The starting design was a 113-residue nanobody, modelled with all three CDRs and part of its framework against the TRAP-T-associated universal stress protein TeaD from Eubacteriales.

Target: MYKKALIALDGSAPSFRAVEAAIKMTGSIGEISLIYVVNLPHVNAPADGQIMDFFPPQYYKELTKTAQEVLDKAEQMLAPYHKTTKIIESGPPAETILHIAEKDHYDLIIMGSRGLNSIQKLFLGSVSNKVLSLAQPAVLLVK

Starting nanobody: QVQLQESGGGLVQPGGSLRLSCAASGTKFRIFAMGWYRQAPGKERELVASIISYSNINYAESVEGRFTISRDNVKNTLYLQMNSLKPEDTAMYYCRDKENDSWGQGTQVTVSS

Computed backbone of the complex, before any changes:
């Protein structure tokens, strides 16, 4: 039995199939967290430590809009089976997923084998390949 | 809508510690761009610490090394651990959710002999 699973979502069909796989494993998973990693645009901030005040509230709403929609859909799919925690983070996706999994002691990572931006000829997307290569906990890749 | 409620303020001696909490309720349990601000009497509100992500945490120079911002996703709560407190840290401390442009009511921190 896995105590704590982290499902990584990016809105792609494989990422939602990762949610479906978690549903099939309902008796084998204790807690579930859902993570979507957003990319902060490269904008020159006026000074270090001031970036939060540089941008207006609407900037953050737009940055998280897709993430919120994807996470809400996944939460709804899981609601009959699991209570979930939703997480939005920013940064390089693979490194962020790995950091959160280590920091918060997840013993299973579930993700699609390819994402929205993967090269279609590759067996694994770049994010899933890096997570598989570097993760300490078990990784379930879903096609 | 996010509603924010600060707690944990109080009177403390110089060099002491306090932990402020900001409970988020009402709408979402996944708060993203959050910060602690403070306002001393007769001064403008200033940023103390911000967290956008685990890799984007910032502190005002006056508190760096003494204060730590953190978040508990399960409790949907933002924290400010305040160590080595100085009289100049005396202020009303406010929690802010930047995404929704929401502020808490504030919690008073008083550092005096």
């Amino acid at each position: 039995m896995y105590k704590k699973a982290l499902i990584a979502l990016d809105g792609s069909a494989p990422s939602f199939r990762a949610v479906e796989a978690a549903i099939k494993m309902t008796g084998s998973i204790g807690e579930i967290s859902l993570i979507y990693v957003v990319n902060l645009p490269h904008v020159n901030a006026p000074a270090d430590g001031q970036i939060m005040d540089f941008f207006p509230p609407q900037y953050y709403k737009e940055l998280t809009k897709t993430a919120q929609e994807v996470l809400d859909k996944a939460e709804q799919m899981l609601a009959p089976y699991h209570k979930t925690t939703k997480i939005i983070e920013s940064g390089p996706p693979a490194e962020t997923i790995l950091h959160i999994a280590e920091k918060d002691h997840y013993d299973l990572i579930i993700m699609g084998s390819r994402g929205l931006n993967s090269i279609q000829k590759l067996f694994l997307g770049s994010v899933s390949n890096k997570v598989l290569s570097l993760a300490q906990p078990a990784v379930l890749l879903v096609k | 809508q996010v509603q924010l409620q600060e707690s944990g303020g109080g009177l403390v001696q110089p060099g002491g510690s306090l932990r402020l909490s900001c409970a988020a309720s009402g709408t979402k349990f996944r708060i993203f761009a959050m910060g602690w601000y403070r306002q001393a009497p007769g001064k403008e509100r200033e940023l103390v610490a911000s967290i956008i992500s685990y890799s984007n945490i910032n502190y005002a120079e006056s508190v760096e090394g003494r204060f730590t911002i953190s978040r508990d996703n399960v409790k949907n709560t933002l924290y400010l651990q305040m160590n080595s407190l100085k009289p100049e840290d005396t202020a009303m401390y406010y929690c802010r959710d930047k995404e929704n442009d929401s502020w808490g009511q504030g919690t008073q921190v008083t550092v005096s002999s």

Numbering runs sequentially along each chain and follows no antibody scheme. In CDR1, F32 sat between a target helix (L63, T64) and the neighbouring strands (V38, I88 to S90). CDR2 reached that strand edge and the target's T96 and H99, while CDR3 lay against the target's P57, Y60 and K61. The nanobody's Y37, R96 and K98 gathered around the target loop carrying M52 and D53. Every structure and every change in binding described here was computed, and none was measured at the bench.

The first step, F32L, replaced the ring packed against the target's V38, L63, T64 and I88 to S90. The complex was predicted to bind far less tightly than the starting one. No reliable pose emerged, which suggests that a smaller, branched side chain could not fill this site as the flat ring did.

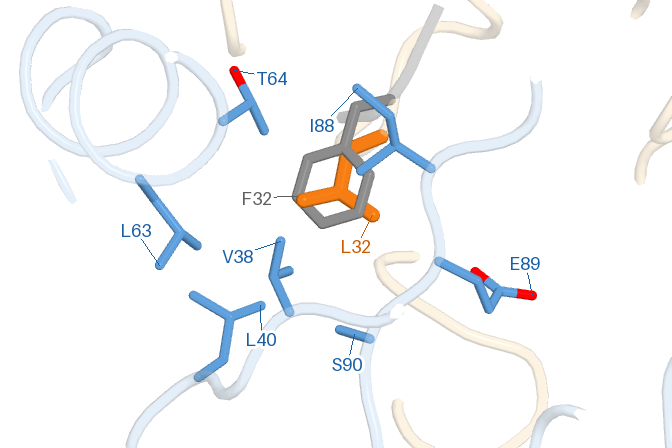
F32L near the target's V38, L63, T64 and I88, with the old side chain gray, the new one orange and target residues blue. The close-ups each come from a single predicted structure, whose polar contacts are dashed; some don't hold up in repeat predictions, and the text doesn't count them.

E99L removed a CDR3 glutamate that lay on the target's Y60 and K61 and hydrogen-bonded to T64. It yielded a tighter predicted binder and became the working design. Leucine kept the packing without the hydrogen bond, and the modelled salt bridges to the target's D53 lapsed. A tyrosine ring and a lysine's hydrocarbon stem probably suit a nonpolar neighbour better than a carboxylate.

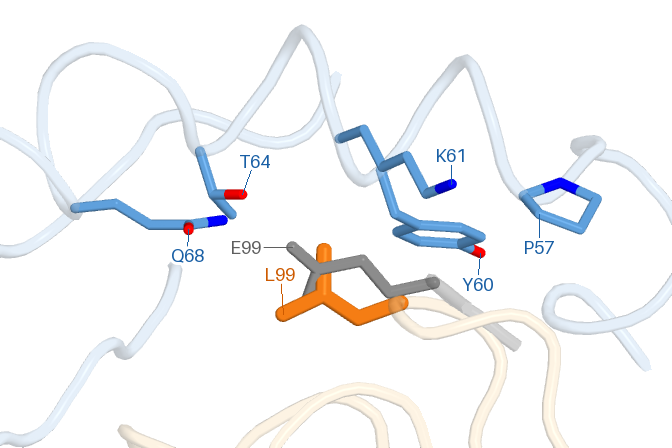
E99L beside the target's Y60, K61 and T64.

A33P/Y54L changed an alanine resting on the target's Y60 and a tyrosine lying on E89, T96 and H99. The computed verdict was weaker binding. Both replacements still packed, but the pose shifted, position 54 lost its backbone hydrogen bond to the target's E89, and the nanobody's F32 left T64 and I88. Either edit could have been responsible.

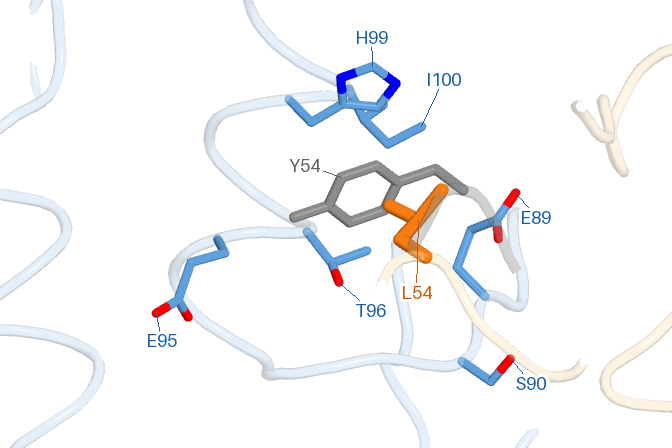
Y54L with the target's E89, T96 and H99.

S50T/L99Y altered a serine touching the target's M52 and the new leucine on Y60 and K61. This complex was predicted to be looser than the working design's. The tyrosine kept that packing and added a hydrogen bond to the target's Q68, but the threonine only grazed I51 and the nanobody moved. An extra hydrogen bond evidently need not make up for a disturbed fit.

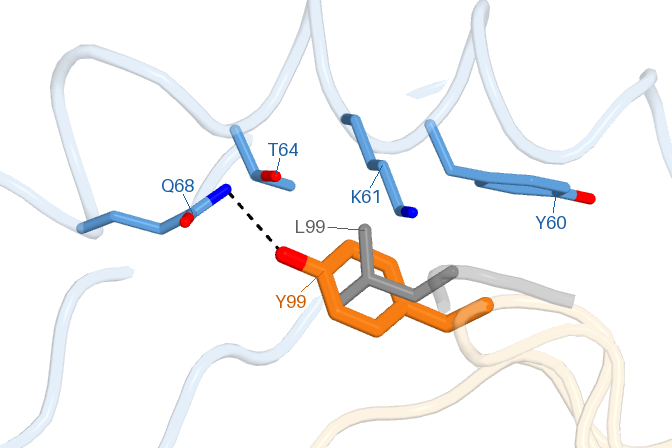
L99Y among the target's Y60, K61, T64 and Q68.

I31L changed a CDR1 residue with no persistent target contact. It gave tighter modelled binding and was carried forward alongside E99L. The leucine made no lasting contact either, but neighbouring R30 gained a salt bridge to the target's D104, while also approaching the like-charged K4. The benefit was presumably indirect, through the way the loop sat.

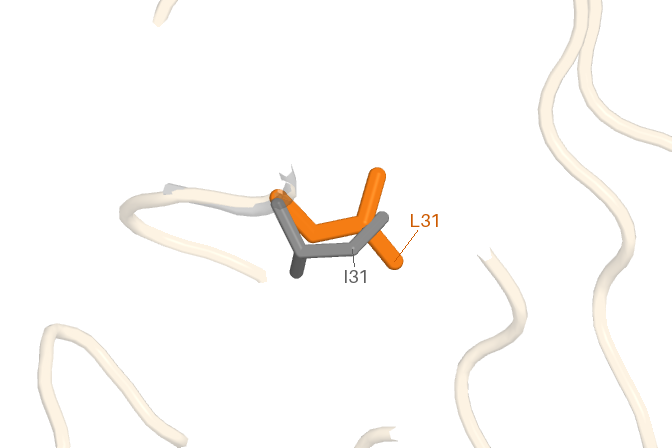
I31L, with no target residue near enough to be drawn.

K98V removed a lysine that hydrogen-bonded to the target backbone at M52 and F55 and packed on M52, P56, P57 and Y60. The prediction was essentially no change, so the lysine stayed. In a shifted pose, valine lay on the target's F54 and Y60, and the nanobody's L47 met I51 and F54. Nonpolar packing may have offset the lost hydrogen bonds.

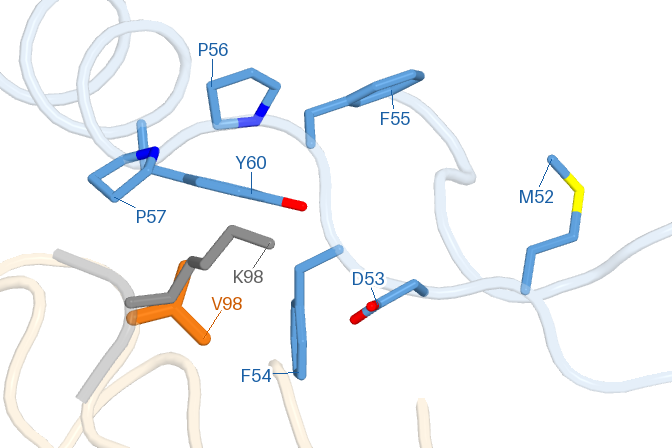
K98V against the target's M52 to P57 stretch and Y60.

N58V/R96G replaced an asparagine on the target's G49 and an arginine on its M52. The complex was expected to bind much less tightly. Valine reached the target's P46, glycine made no stable contact, and the nanobody's Y37 lost its hydrogen bond to D53. Removing the arginine may have loosened both CDR3 and the hold on this loop, although the valine's share is unknown.

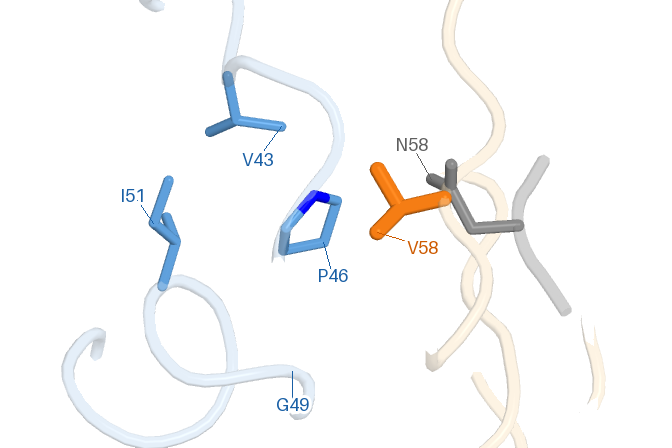
N58V near the target's P46, G49 and I51.

S55P/L99E changed a serine hydrogen-bonded to the backbone of the target's S90 and the leucine then lying on Y60, K61 and T64. The pair yielded a far looser predicted binder. Glutamate regained its bond to the target's T64, proline only brushed P92, and the nanobody's Y54 lost its backbone bond to E89. Undoing the earlier gain probably cost something, and proline may have strained CDR2 as well.

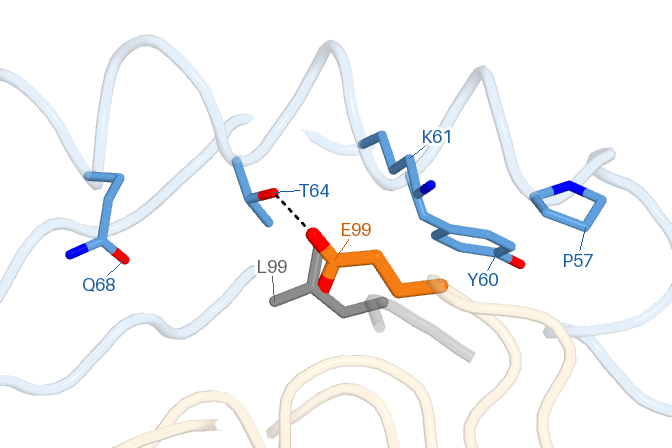
L99E facing the target's Y60, K61 and T64.

F32A/Y54S trimmed two rings, one on the target's T64, I88 and E89, the other on T96 and H99. The modelled result was a severe loss of binding. No dependable pose remained. Given the effect of F32L, losing the phenylalanine may have been enough, so this says little about serine at 54.

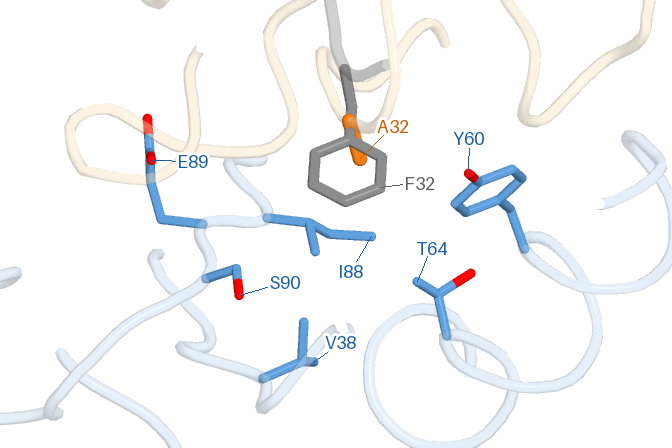
F32A with the target's V38, T64, I88 and E89.

S55R, on its own, replaced the serine bonded to the target's S90 backbone. The complex was predicted to bind about as tightly as the working design, and the edit was set aside. Arginine packed on the target's P92 instead, apparently an even trade.

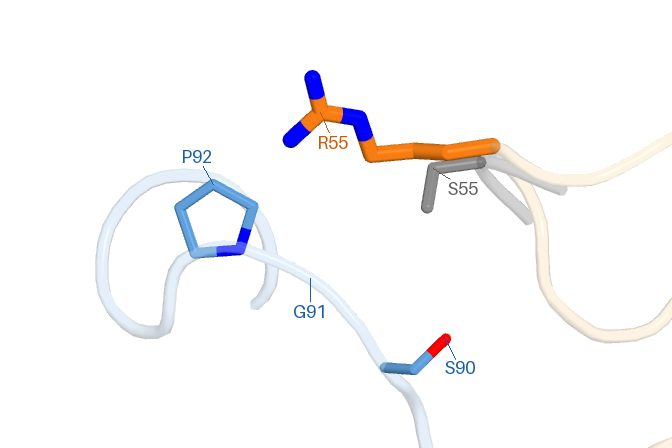
S55R beside the target's S90, G91 and P92.

S50M/K98I changed two residues in contact with the target's M52, the lysine also reaching F55 to P57 and Y60. Together they gave a looser computed binder. The pose shifted, with methionine skimming the target's V43 and D53 and isoleucine keeping only Y60. Since valine was tolerated at 98, the bulkier residue at 50 is the likelier cause, though it was not tested alone.

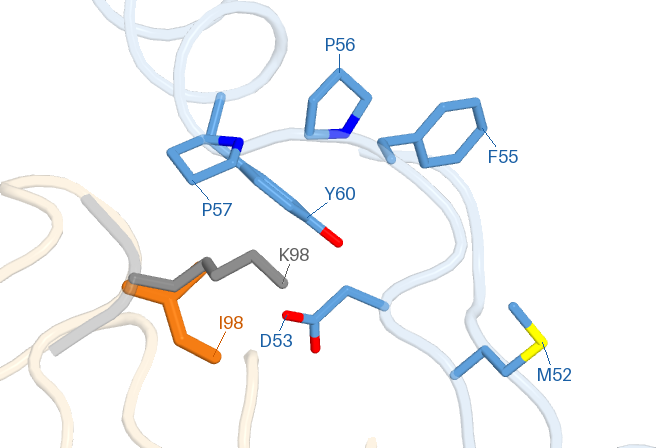
K98I near the target's M52, F55, P56 and Y60.

K98L again replaced the lysine spanning the target's M52, F55 to P57 and Y60. Predicted binding was about unchanged, and the working design stood. Leucine settled on the target's F55 and Y60 as the pose adjusted, reinforcing the impression that the lysine's charge and hydrogen bonds were replaceable.

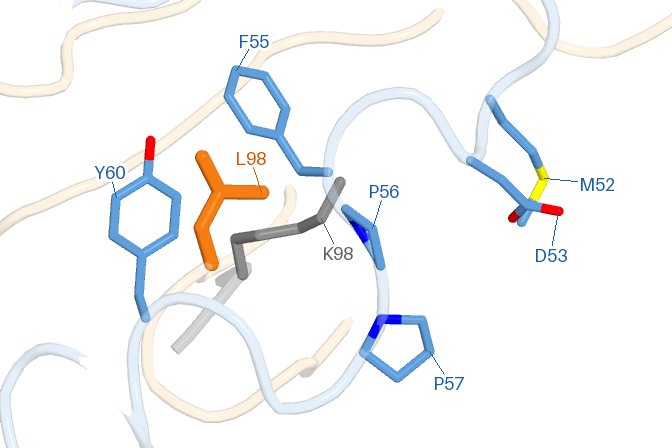
K98L alongside the target's F55, P57 and Y60.

F29Y/S55R changed a CDR1 phenylalanine packed on the target's Q68, L71, K86 and I88, together with the serine at its S90 backbone. The complex was predicted to bind more tightly, and both edits joined the working design. Tyrosine kept the ring's contacts and added a hydrogen bond to the target's D72, while arginine again lay on P92. Because S55R alone had been neutral, the new hydroxyl probably supplied the gain.

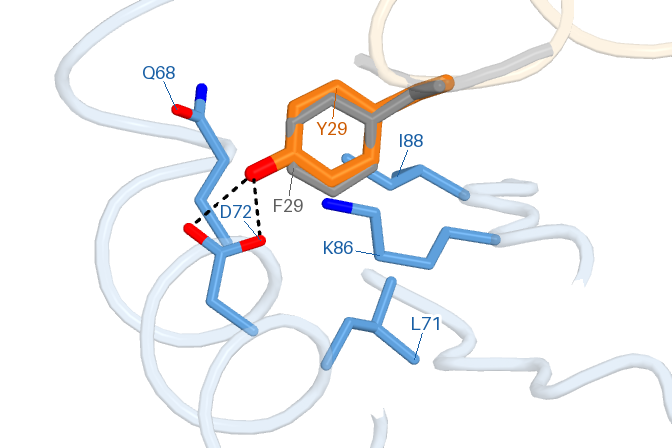
F29Y among the target's Q68, L71, D72, K86 and I88.

Y29T/I52M replaced that tyrosine and a CDR2 isoleucine resting on the target's L40 and Y60. This yielded a much looser modelled binder, in a displaced pose. Methionine kept the isoleucine's partners and added the target's M52, whereas threonine retained only K86. The contacts point to the missing ring, without excluding a cost from methionine.

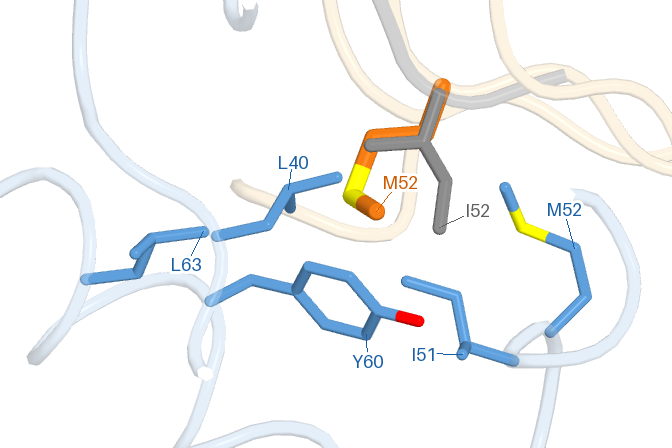
I52M with the target's L40, M52 and Y60.

Y59F/R96I changed a tyrosine at the fringe of the target's I51 and the arginine, which now formed a salt bridge with D53. The predicted verdict was impaired binding. Position 59 stayed marginal, while isoleucine and several nanobody neighbours packed on the target's F54, and the nanobody's Y37 let go of D53. That nonpolar packing seems not to have repaid the lost polar contacts.

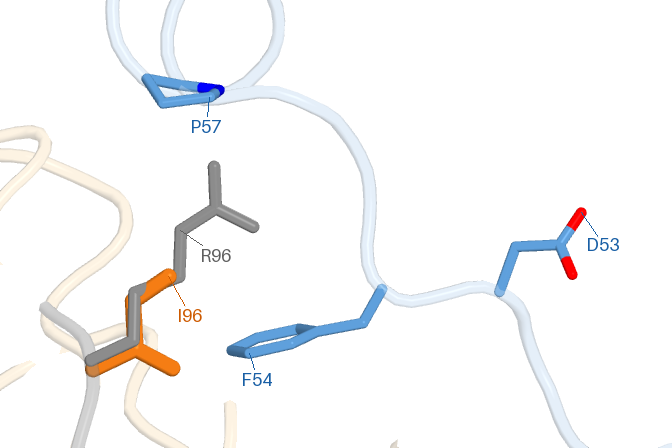
R96I near the target's D53, F54 and P57.

Y54R replaced the ring on the target's T96 and H99, at a position also making a backbone hydrogen bond to E89. The complex was expected to bind less tightly. Arginine kept that bond and packed on the target's E89 and H99, but lost T96. A flexible, charged chain probably covers this helix surface less well than a ring.

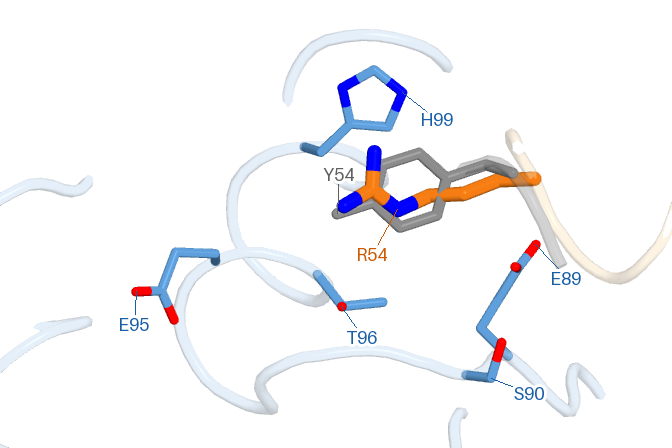
Y54R against the target's E89, T96 and H99.

Y59T shortened the tyrosine that grazed the target's I51. It produced a binder predicted to match the working design and was not kept. Threonine was just as peripheral, though the nanobody's N58 and A60 now touched I51, so little seems to depend on this side chain.

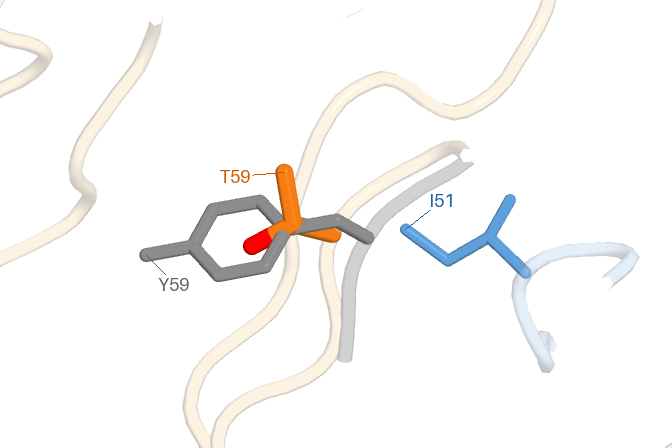
Y59T next to the target's I51.

S53P replaced a serine that packed on the target's E89 and S90 and hydrogen-bonded to both. The computed outcome was a large loss of binding. Proline kept only the packing on E89. With neither a hydroxyl nor a backbone NH to donate, it was presumably a poor partner for this strand edge, and its rigidity may also have distorted CDR2.

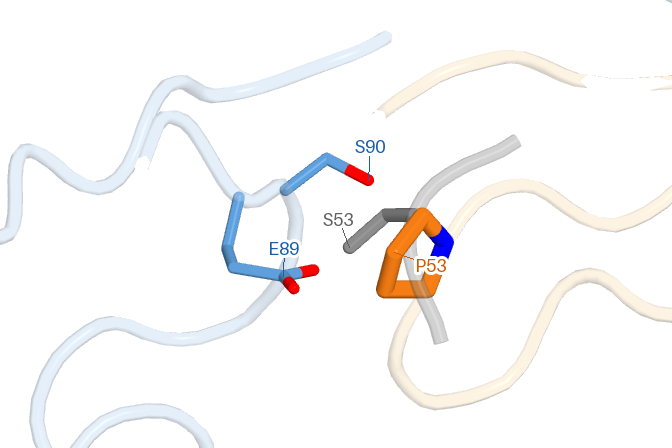
S53P at the target's E89 and S90.

The best design overall was F29Y/I31L/S55R/E99L, predicted to bind far better than the start, with a confidently modelled interface.

Final nanobody: QVQLQESGGGLVQPGGSLRLSCAASGTKYRLFAMGWYRQAPGKERELVASIISYRNINYAESVEGRFTISRDNVKNTLYLQMNSLKPEDTAMYYCRDKLNDSWGQGTQVTVSS

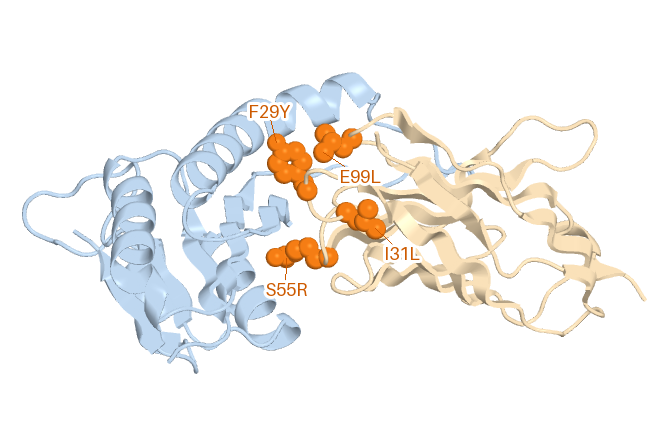
The final complex, with the target pale blue, the nanobody pale orange and the side chains of F29Y/I31L/S55R/E99L as orange spheres.

Taken together, the predictions favor aromatic rings between the target's helix and strands: phenylalanine at nanobody position 32, against V38, L63, T64 and I88, and tyrosine at 29, covering L71 and I88 while reaching D72. In CDR2 they favor a small hydrogen-bonding residue at 53 for the target's E89 and S90, and tyrosine at 54 over T96 and H99. Leucine was preferred at 99, on the target's Y60 and K61, and at 31, where it seemed to act indirectly. Keeping the nanobody's R96 and Y37 at the target's D53 loop also looks prudent, though the evidence came from paired edits.

Positions 55, 59 and 98 each accepted quite different side chains with little predicted change. The models argue against shrinking the CDR1 rings, putting proline at 53, or returning a carboxylate to 99 and, less firmly, against proline at 55 or a larger residue at 50. New contacts seemed most useful when, like the hydroxyl of Y29, they left the existing packing intact.